The target was the small ribosomal subunit protein eS24 from Candidatus Bathyarchaeota, or possibly one domain of it. The site lay around a short hydrophobic loop, the polar strands beside it and a nearby helix.

Target sequence: MEIKFVSVKKNPLLNRKEVDFLIEQYSTKTPSRLEVKRKIAAEMKSSEETVFVKKMKTLTGSNITVGIANIYETSKIAELIEPEHIKKRNLKKEKKEEEAKK

The binder was a nanobody (VHH), which started as: QVQLVEYGGGSVQAGGYLRLSCVASGSSGPPAAMGWYRQAPGKERELVASIIGGSITNYADSVKGRFTISRDNAKNTVYLQMNSLKPEDTAVYYCAALLGYYDSDPYWGQGTQVTVSS

Predicted complex (target, then binder):
């Protein structure tokens, strides 16, 4: 996938960057939040733990997804600021299915 | 209709101290974050210190160990204790507040001059 940062705005009072992004993807329908989170972290040279995807929307009849994300200096600040529902959407899934097979 | 009013600016010799305060009015509750910026002549406005909620503080490297930010949420007031002042601290100091964690544009005070002479 190709990612473009349409806007990067600093918010110094909250010690974060606020980004608008655009993704063009030819081989899949909609990228997952985890894939986008990882791509943003790589491009912005940040940790995955400090990147929070807030919204994503695939434009009708296209392979283009637009969205917004917050990028924090530390995960401590992100934990204070980000609402619980956004944190849940950005969590990495654990492999609890392997435990259930026992 | 949120208004921020700064107090405590003035002139002091190097090595001295000042305490700035900023009162926020017109808010129904304590702002999510408050802080201090400064702007020296010919320079961009820069963050000096911020306090997020009641607990997380952040400082510019140039003021760490010399300046302390604190707030009194009952009075909607933020303070900046400035110790060991240097001539390079000379600037107009602005109070800033974000009402909510999702706001991107802070409210600003009118600024107060701080002048540190050698």
């Amino acid at each position: 996938m190709e990612i473009k940062f349409v806007s990067v705005k600093k918010n110094p009072l909250l010690n974060r960057k606020e980004v608008d992004f655009l993704i063009e993807q030819y081989s899949t329908k909609t990228p997952s939040r985890l894939e986008v989170k990882r791509k943003i972290a790589a491009e912005m040279k940040s940790s995955e733990e400090t990147v929070f995807v807030k919204k994503m929307k695939t434009l009708t009849g296209s392979n283009i997804t637009v969205g917004i994300a917050n990028i924090y200096e530390t995960s401590k600040i992100a934990e204070l600021i980000e609402p619980e529902h956004i944190k849940k959407r950005n969590l990495k899934k654990e492999k609890k299915e392997e435990e259930a097979k026992k | 209709q949120v208004q921020l009013v700064e107090y405590g600016g003035g002139s002091v010799q190097a090595g001295g101290y000042l305490r700035l305060s900023c009162v926020a009015s017109g808010s129904s509750g304590p702002p999510a974050a408050m802080g201090w910026y400064r702007q020296a002549p010919g320079k961009e406005r820069e963050l000096v210190a911020s306090i997020i909620g009641g607990s997380i503080t952040n400082y510019a490297d140039s003021v760490k160990g010399r300046f302390t930010i604190s707030r009194d949420n009952a009075k909607n007031t933020v303070y900046l204790q400035m110790n060991s002042l240097k001539p390079e601290d000379t600037a107009v100091y602005y109070c800033a507040a974000l009402l909510g964690y999702y706001d991107s544009d802070p409210y600003w005070g009118q600024g107060t001059q701080v002048t540190v002479s050698s």

Residues are numbered sequentially along each chain, not by an antibody scheme. All structures and binding outcomes here were computed, and none was measured. Each mutant was made from the best design so far, called the parent, and compared with it.

## Mutant 1: position 103

D103->R, in the binder's CDR3, left predicted affinity about the same. Both residues hydrogen-bonded to target N11 through their backbone, which may explain why reversing the charge mattered so little. Binder S50 also gained a hydrogen bond to the backbone of target L13. The starting design remained the parent.

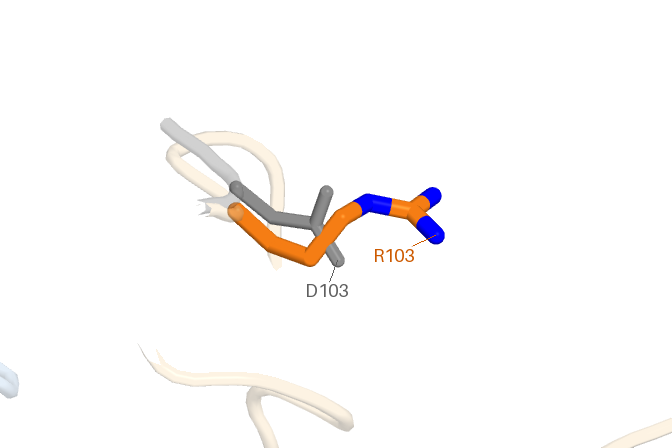
D103->R, with no target residue near enough to draw; close-ups show the old side chain in gray, the new in orange and target residues in blue. Each close-up shows one of several predicted models, with close polar atoms joined by dashes; the discussion ignores those that don't recur across predictions.

## Mutant 2: positions 52 and 56

I52->W and I56->L, both in CDR2, were predicted to weaken binding and were dropped. In the parent, I52 lay against target L13, L14 and I77, and I56 against target K76 and I77. The mutant could not be placed reliably on the target. Tryptophan may have been too bulky between loop and helix, but the changes were not tested separately.

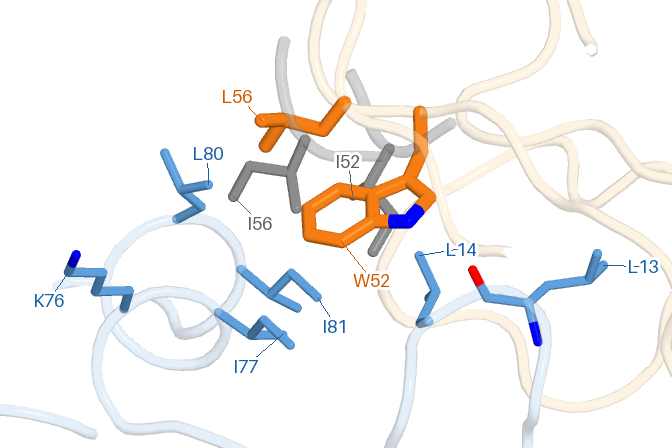
I52->W and I56->L with target L13, L14, K76, I77, L80 and I81.

## Mutant 3: position 97

A97->M in CDR3 had no clear predicted effect and was not kept. Alanine only grazed target L13, and the longer methionine did no more. The hydrogen bond from binder S50 to that leucine's backbone appeared again, still without an evident benefit.

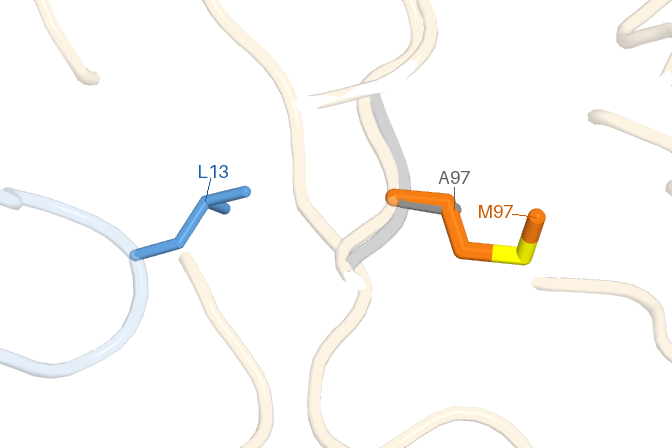
A97->M beside target L13.

## Mutant 4: positions 33 and 102

Combining A33->P in CDR1 with Y102->L in CDR3 gave a poorer predicted binder, so the parent stayed. A33 had rested on target L13 and Y102 on target P83, but the mutant's binding mode was uncertain. Proline restricts the backbone and leucine lacks tyrosine's flat ring, so either could have disturbed the fit.

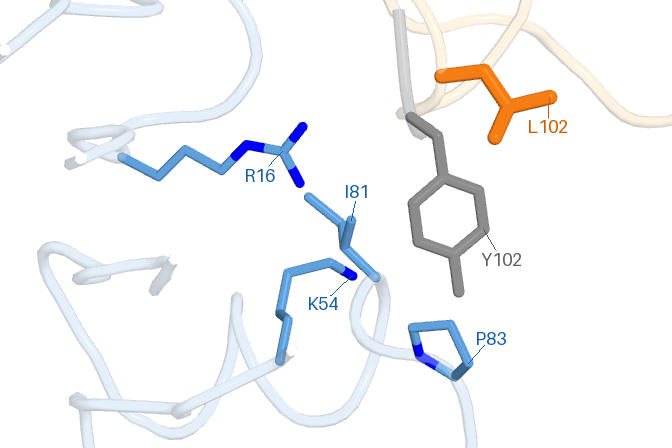
Y102->L with target R16, K54, I81 and P83.

## Mutant 5: position 105

With D105->N in CDR3, predicted affinity was essentially unchanged. The aspartate had formed a salt bridge with target K9, whereas the neutral asparagine made no lasting contact. That charge pair therefore seemed dispensable, as salt bridges often are when water competes for both partners. The parent was retained.

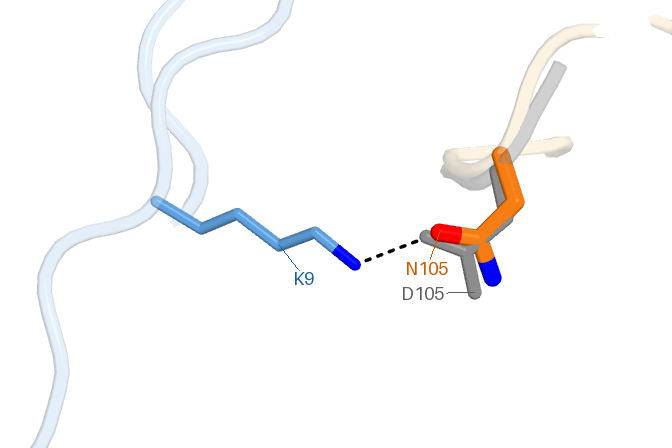
D105->N beside target K9.

## Mutant 6: positions 34 and 106

M34->F in CDR1 and P106->I in CDR3 together decreased predicted affinity and were discarded. M34 had only brushed target L13, while P106 sat against it. No dependable complex emerged for the mutant. Larger side chains may have crowded the leucine's surroundings, or CDR3 may have needed the proline's rigidity.

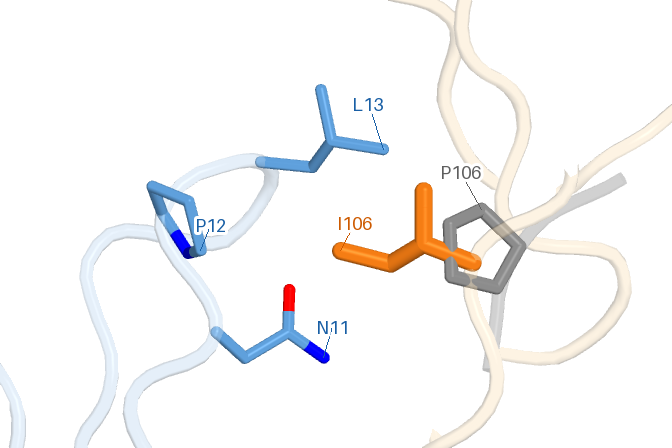
P106->I with target N11, P12 and L13.

## Mutant 7: position 101

For Y101->K in CDR3, the predicted effect was negative. The tyrosine had lain against target L14 and I81 while its backbone hydrogen-bonded to target R16. With lysine, the nanobody had no well-defined placement. A flexible, charged side chain was probably a poor substitute for a broad ring on this hydrophobic patch, and Y101 stayed.

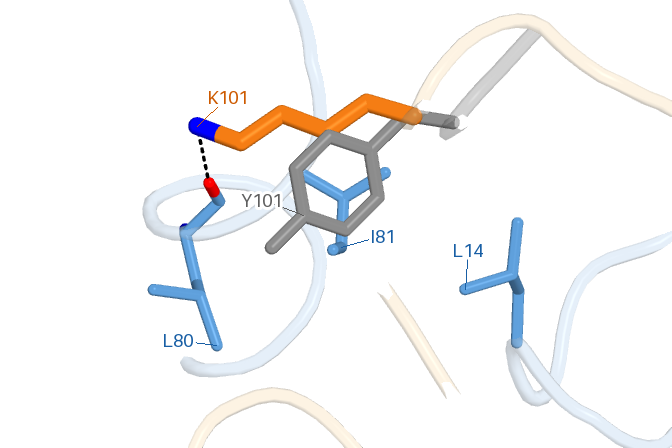
Y101->K with target L14, L80 and I81.

## Mutant 8: position 54

G54->D in CDR2 made little difference to predicted binding. Neither residue contacted the target consistently, so the added negative charge apparently had nothing to attract or repel. The parent was left as it was.

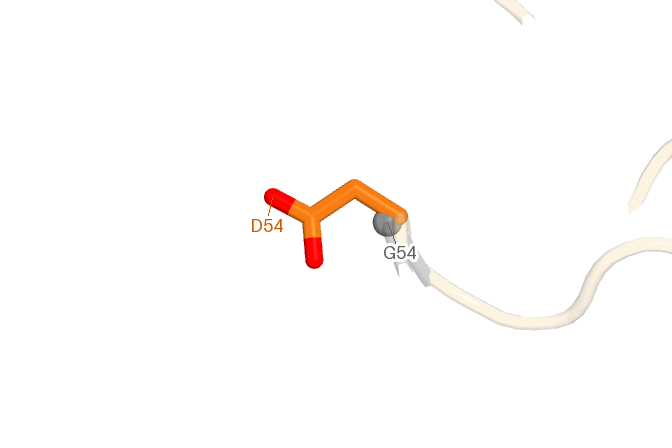
G54->D, with no target residue near enough to draw.

## Mutant 9: position 101

Y101->L was predicted to weaken binding and was set aside. Leucine is hydrophobic, like the target L14 and I81 that this CDR3 tyrosine covered, yet the modelled complex was unreliable. Taken with the lysine mutant, this suggested that the position needed the ring's size and shape as well as nonpolar character.

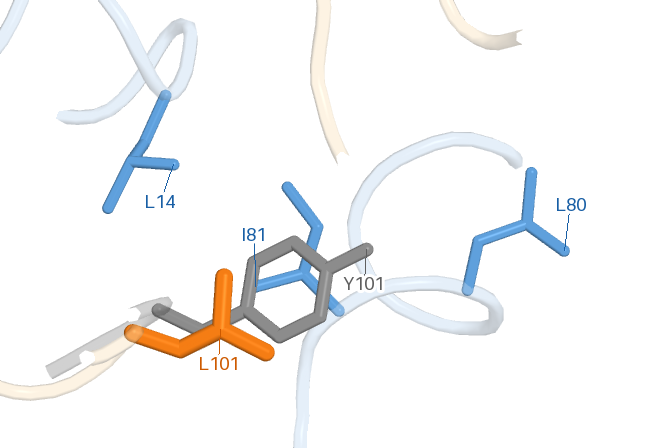
Y101->L with target L14, L80 and I81.

## Mutant 10: positions 54, 58 and 103

G54->D and N58->P in CDR2, with D103->R in CDR3, increased predicted affinity, and this mutant became the parent. N58 had hardly reached target N15, whereas P58 settled against it. D54 still had no steady partner, R103 kept the backbone hydrogen bond to target N11, and binder S50 bonded to the backbone of target L13.

The changes at 54 and 103 had each been neutral alone, which made the proline a plausible contributor. It was never tested alone, however, so the gain belonged to the combination.

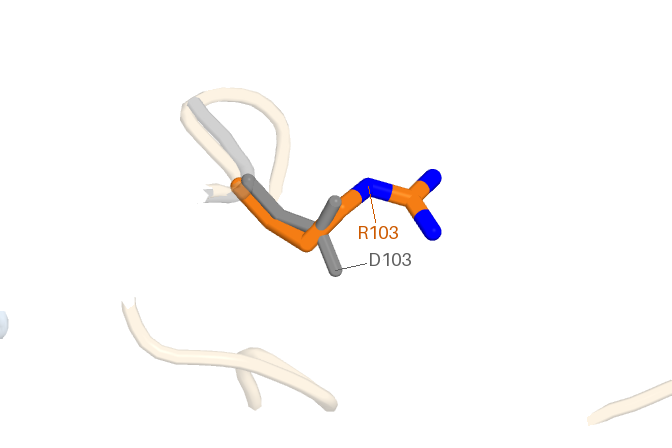
D103->R, with no target residue close enough to show.

## Mutant 11: positions 35 and 103

G35->V in CDR1 and R103->Y in CDR3 produced a far poorer predicted binder, which was not kept. G35 had been just within reach of target L13, and R103 had bonded to target N11 through its backbone. The mutant found no convincing position. Valine may have filled space that the target leucine needed, though the tyrosine could also have contributed.

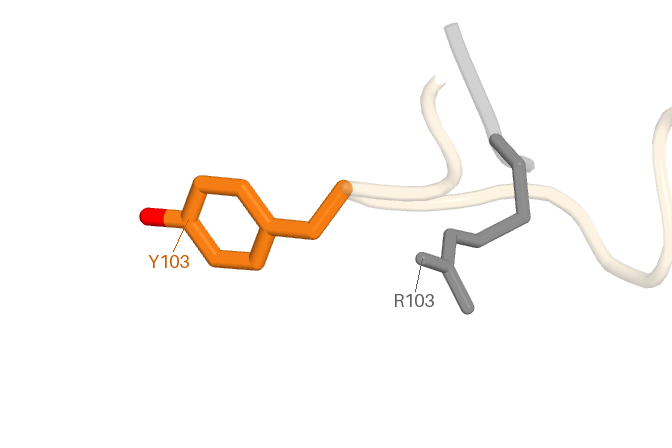
R103->Y overlaid on the parent's pose, with no target residue near enough to draw.

## Mutant 12: positions 56 and 101

The predicted effect of I56->F in CDR2 plus Y101->M in CDR3 was negative, and the parent stood. I56 had touched target K76, I77 and L80, but phenylalanine kept only I77 and L80. M101 preserved the backbone hydrogen bond to target R16 and the contact with I81, but lost L14. Both changes thus reduced coverage of the target, and either could explain the decline.

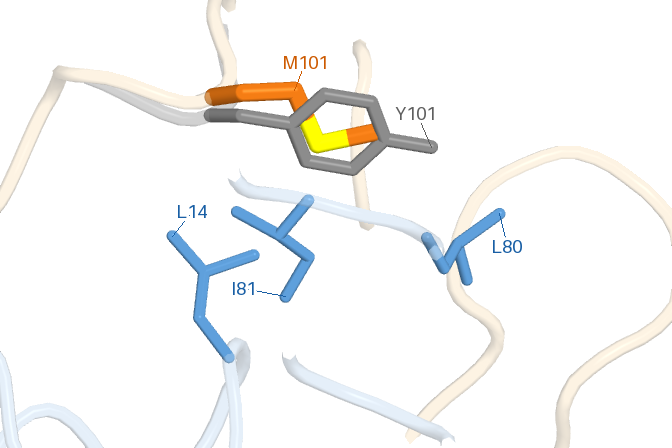
Y101->M with target L14, L80 and I81.

## Mutant 13: position 50

S50->A in CDR2 decreased predicted affinity, so it was not carried forward. Alanine still lay against target L13 but could not hydrogen-bond to its backbone as serine had. Because only a hydroxyl was removed, the result suggested that this position benefited from a polar group able to meet the target loop's backbone.

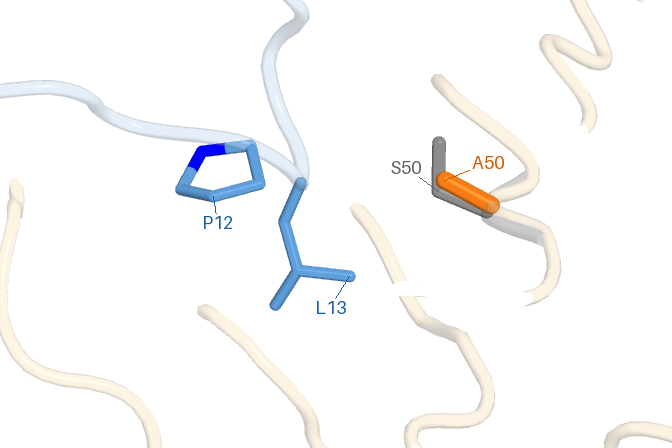
S50->A with target P12 and L13.

## Mutant 14: positions 56, 101 and 103

I56->Y in CDR2, with Y101->Q and R103->E in CDR3, was predicted to weaken binding greatly and was discarded. In the parent, these positions engaged the target's helix, L14, R16 and N11, but the mutant's contacts could not be assigned with confidence. Losing Y101 had already been unfavorable, and more polar residues at 56 and 101 probably suited the hydrophobic surface poorly. The glutamate's share was unknown.

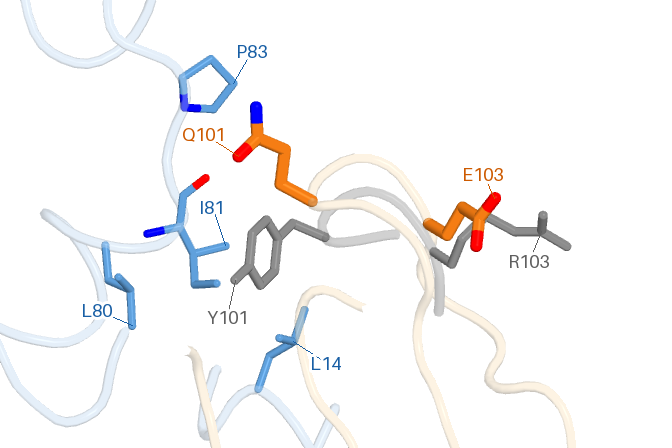
Y101->Q and R103->E with target L14, L80, I81 and P83.

## Mutant 15: positions 58 and 102

P58->R in CDR2 and Y102->V in CDR3 left predicted affinity about level, and the parent was kept. R58 retained contact with target N15 and added a salt bridge to target E73. V102, like the tyrosine in this parent, only skimmed target R16.

Elsewhere, binder R103 traded its bond to target N11 for contact with E18, a hydrogen bond to the V19 backbone and a salt bridge with D20. Hydrogen bonds from binder S50 to target L13 and from binder S104 to target E18 disappeared. The gains and losses may have cancelled out.

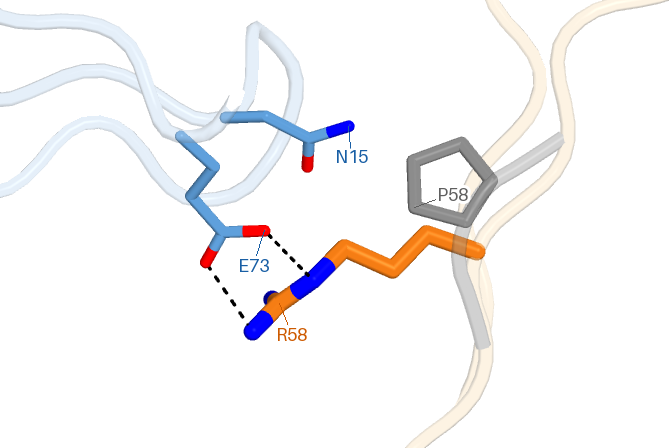
P58->R with target N15 and E73.

## Mutant 16: positions 28 and 50

S28->T in CDR1 and S50->H in CDR2 were predicted to strengthen binding, and both passed into a new parent. Position 28 had no steady target contact before or after. H50 stayed against target L13 and, in place of serine's bond to that residue, hydrogen-bonded to the backbone of target P12 and to N15. Binder A33 gained contact with target L13, while binder Y37 and P58 loosened from target P12 and N15, respectively.

Histidine offers both a ring for packing and nitrogens for hydrogen bonding, making it the likelier contributor, although it was not isolated.

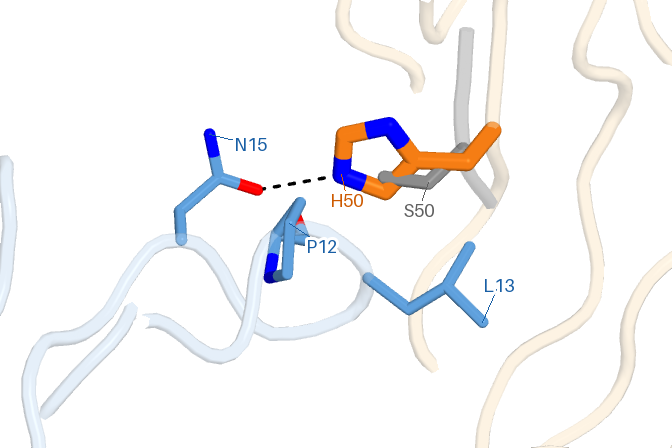
S50->H with target P12, L13 and N15.

## Mutant 17: position 100

G100->H in CDR3 gave a better predicted binder, which became the parent. Neither residue contacted the target steadily. Instead, binder R103 left target N11 to lie against E18, hydrogen-bond to the V19 backbone and form a salt bridge with D20. Binder A33 eased away from target L13, and binder S104 lost its bond to target E18.

Replacing a flexible glycine may have biased the shape of CDR3. A similar arginine shift in mutant 15 had brought no net gain, though, so the contacts did not fully explain this result.

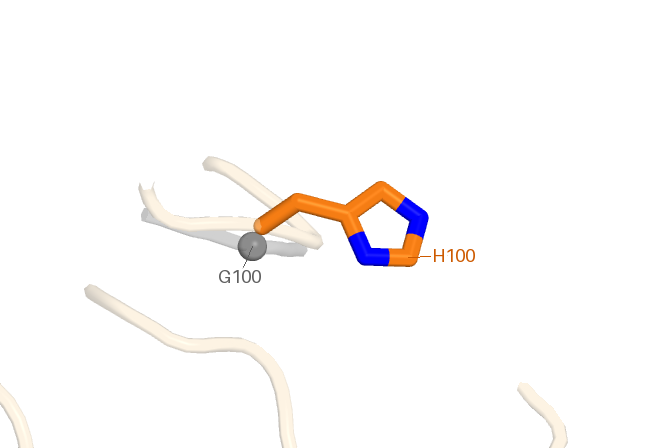
G100->H, with no target residue near enough to draw.

## Mutant 18: positions 33, 35 and 58

With A33->E and G35->I in CDR1 and P58->Q in CDR2, predicted affinity fell sharply, and the parent was retained. A33 had lightly touched target L13 and L14, G35 had bordered L13, and P58 had grazed N15. The mutant had no trustworthy placement. Charge and branched bulk beside the target leucines were plausible causes, but no change was tested alone.

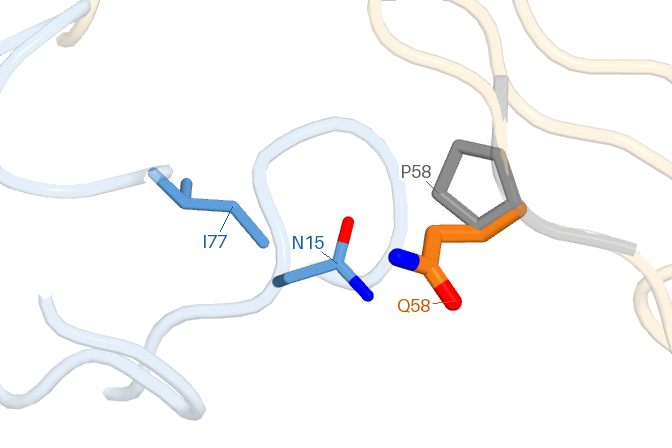
P58->Q overlaid on the parent's pose, with target N15 and I77.

## The final design and the target's preferences

The best design was mutant 17, carrying S28->T, S50->H, G54->D, N58->P, G100->H and D103->R. It was a far better predicted binder than the starting design, and its interface was modelled with confidence.

Final sequence: QVQLVEYGGGSVQAGGYLRLSCVASGSTGPPAAMGWYRQAPGKERELVAHIIGDSITPYADSVKGRFTISRDNAKNTVYLQMNSLKPEDTAVYYCAALLHYYRSDPYWGQGTQVTVSS

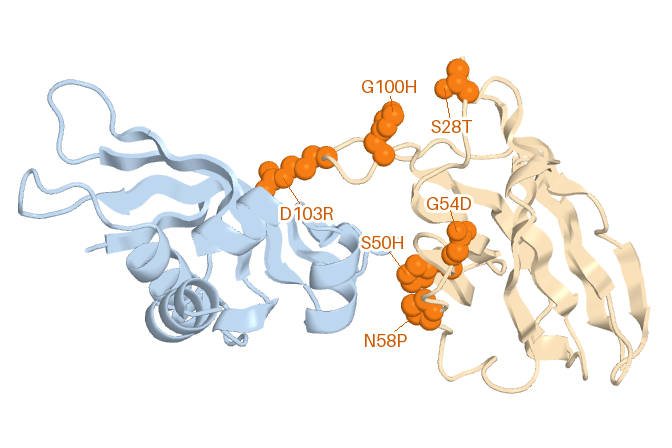
The whole final complex, with the target in pale blue, the binder in pale orange and side chains that differ from the start as orange spheres.

The predictions favored a close hydrophobic fit around the target's loop and helix. Binder framework residues L47 and Y37 met target P12 and L13, respectively, and binder L98 covered L13 and L14. The branched, aliphatic I52 and I56 together covered target L14, K76, I77, L80 and I81. Binder position 101 favored tyrosine, spanning target L14 and I81, over every replacement tried.

Polar groups were favored where the target offered partners. Binder position 50 suited a side chain that could both pack and hydrogen-bond, with histidine reaching target N15 and the P12 and L13 backbone. In the final model, binder R103 lay along target E18 and I68, paired with D20, and hydrogen-bonded to N70 and the V19 and A69 backbone. Arginine alone had been neutral, so its value may have depended on loop shape, and histidine was favored over glycine at nearby position 100.

The predictions argued against removing the ring at binder position 101 or the hydrogen-bonding group at 50. Less certainly, because these changes came in combinations, they disfavored aromatics at 52 and 56 and added bulk or charge at 33 to 35 and 106, beside target L13. Salt bridges to target K9 or E73 showed no clear predicted benefit.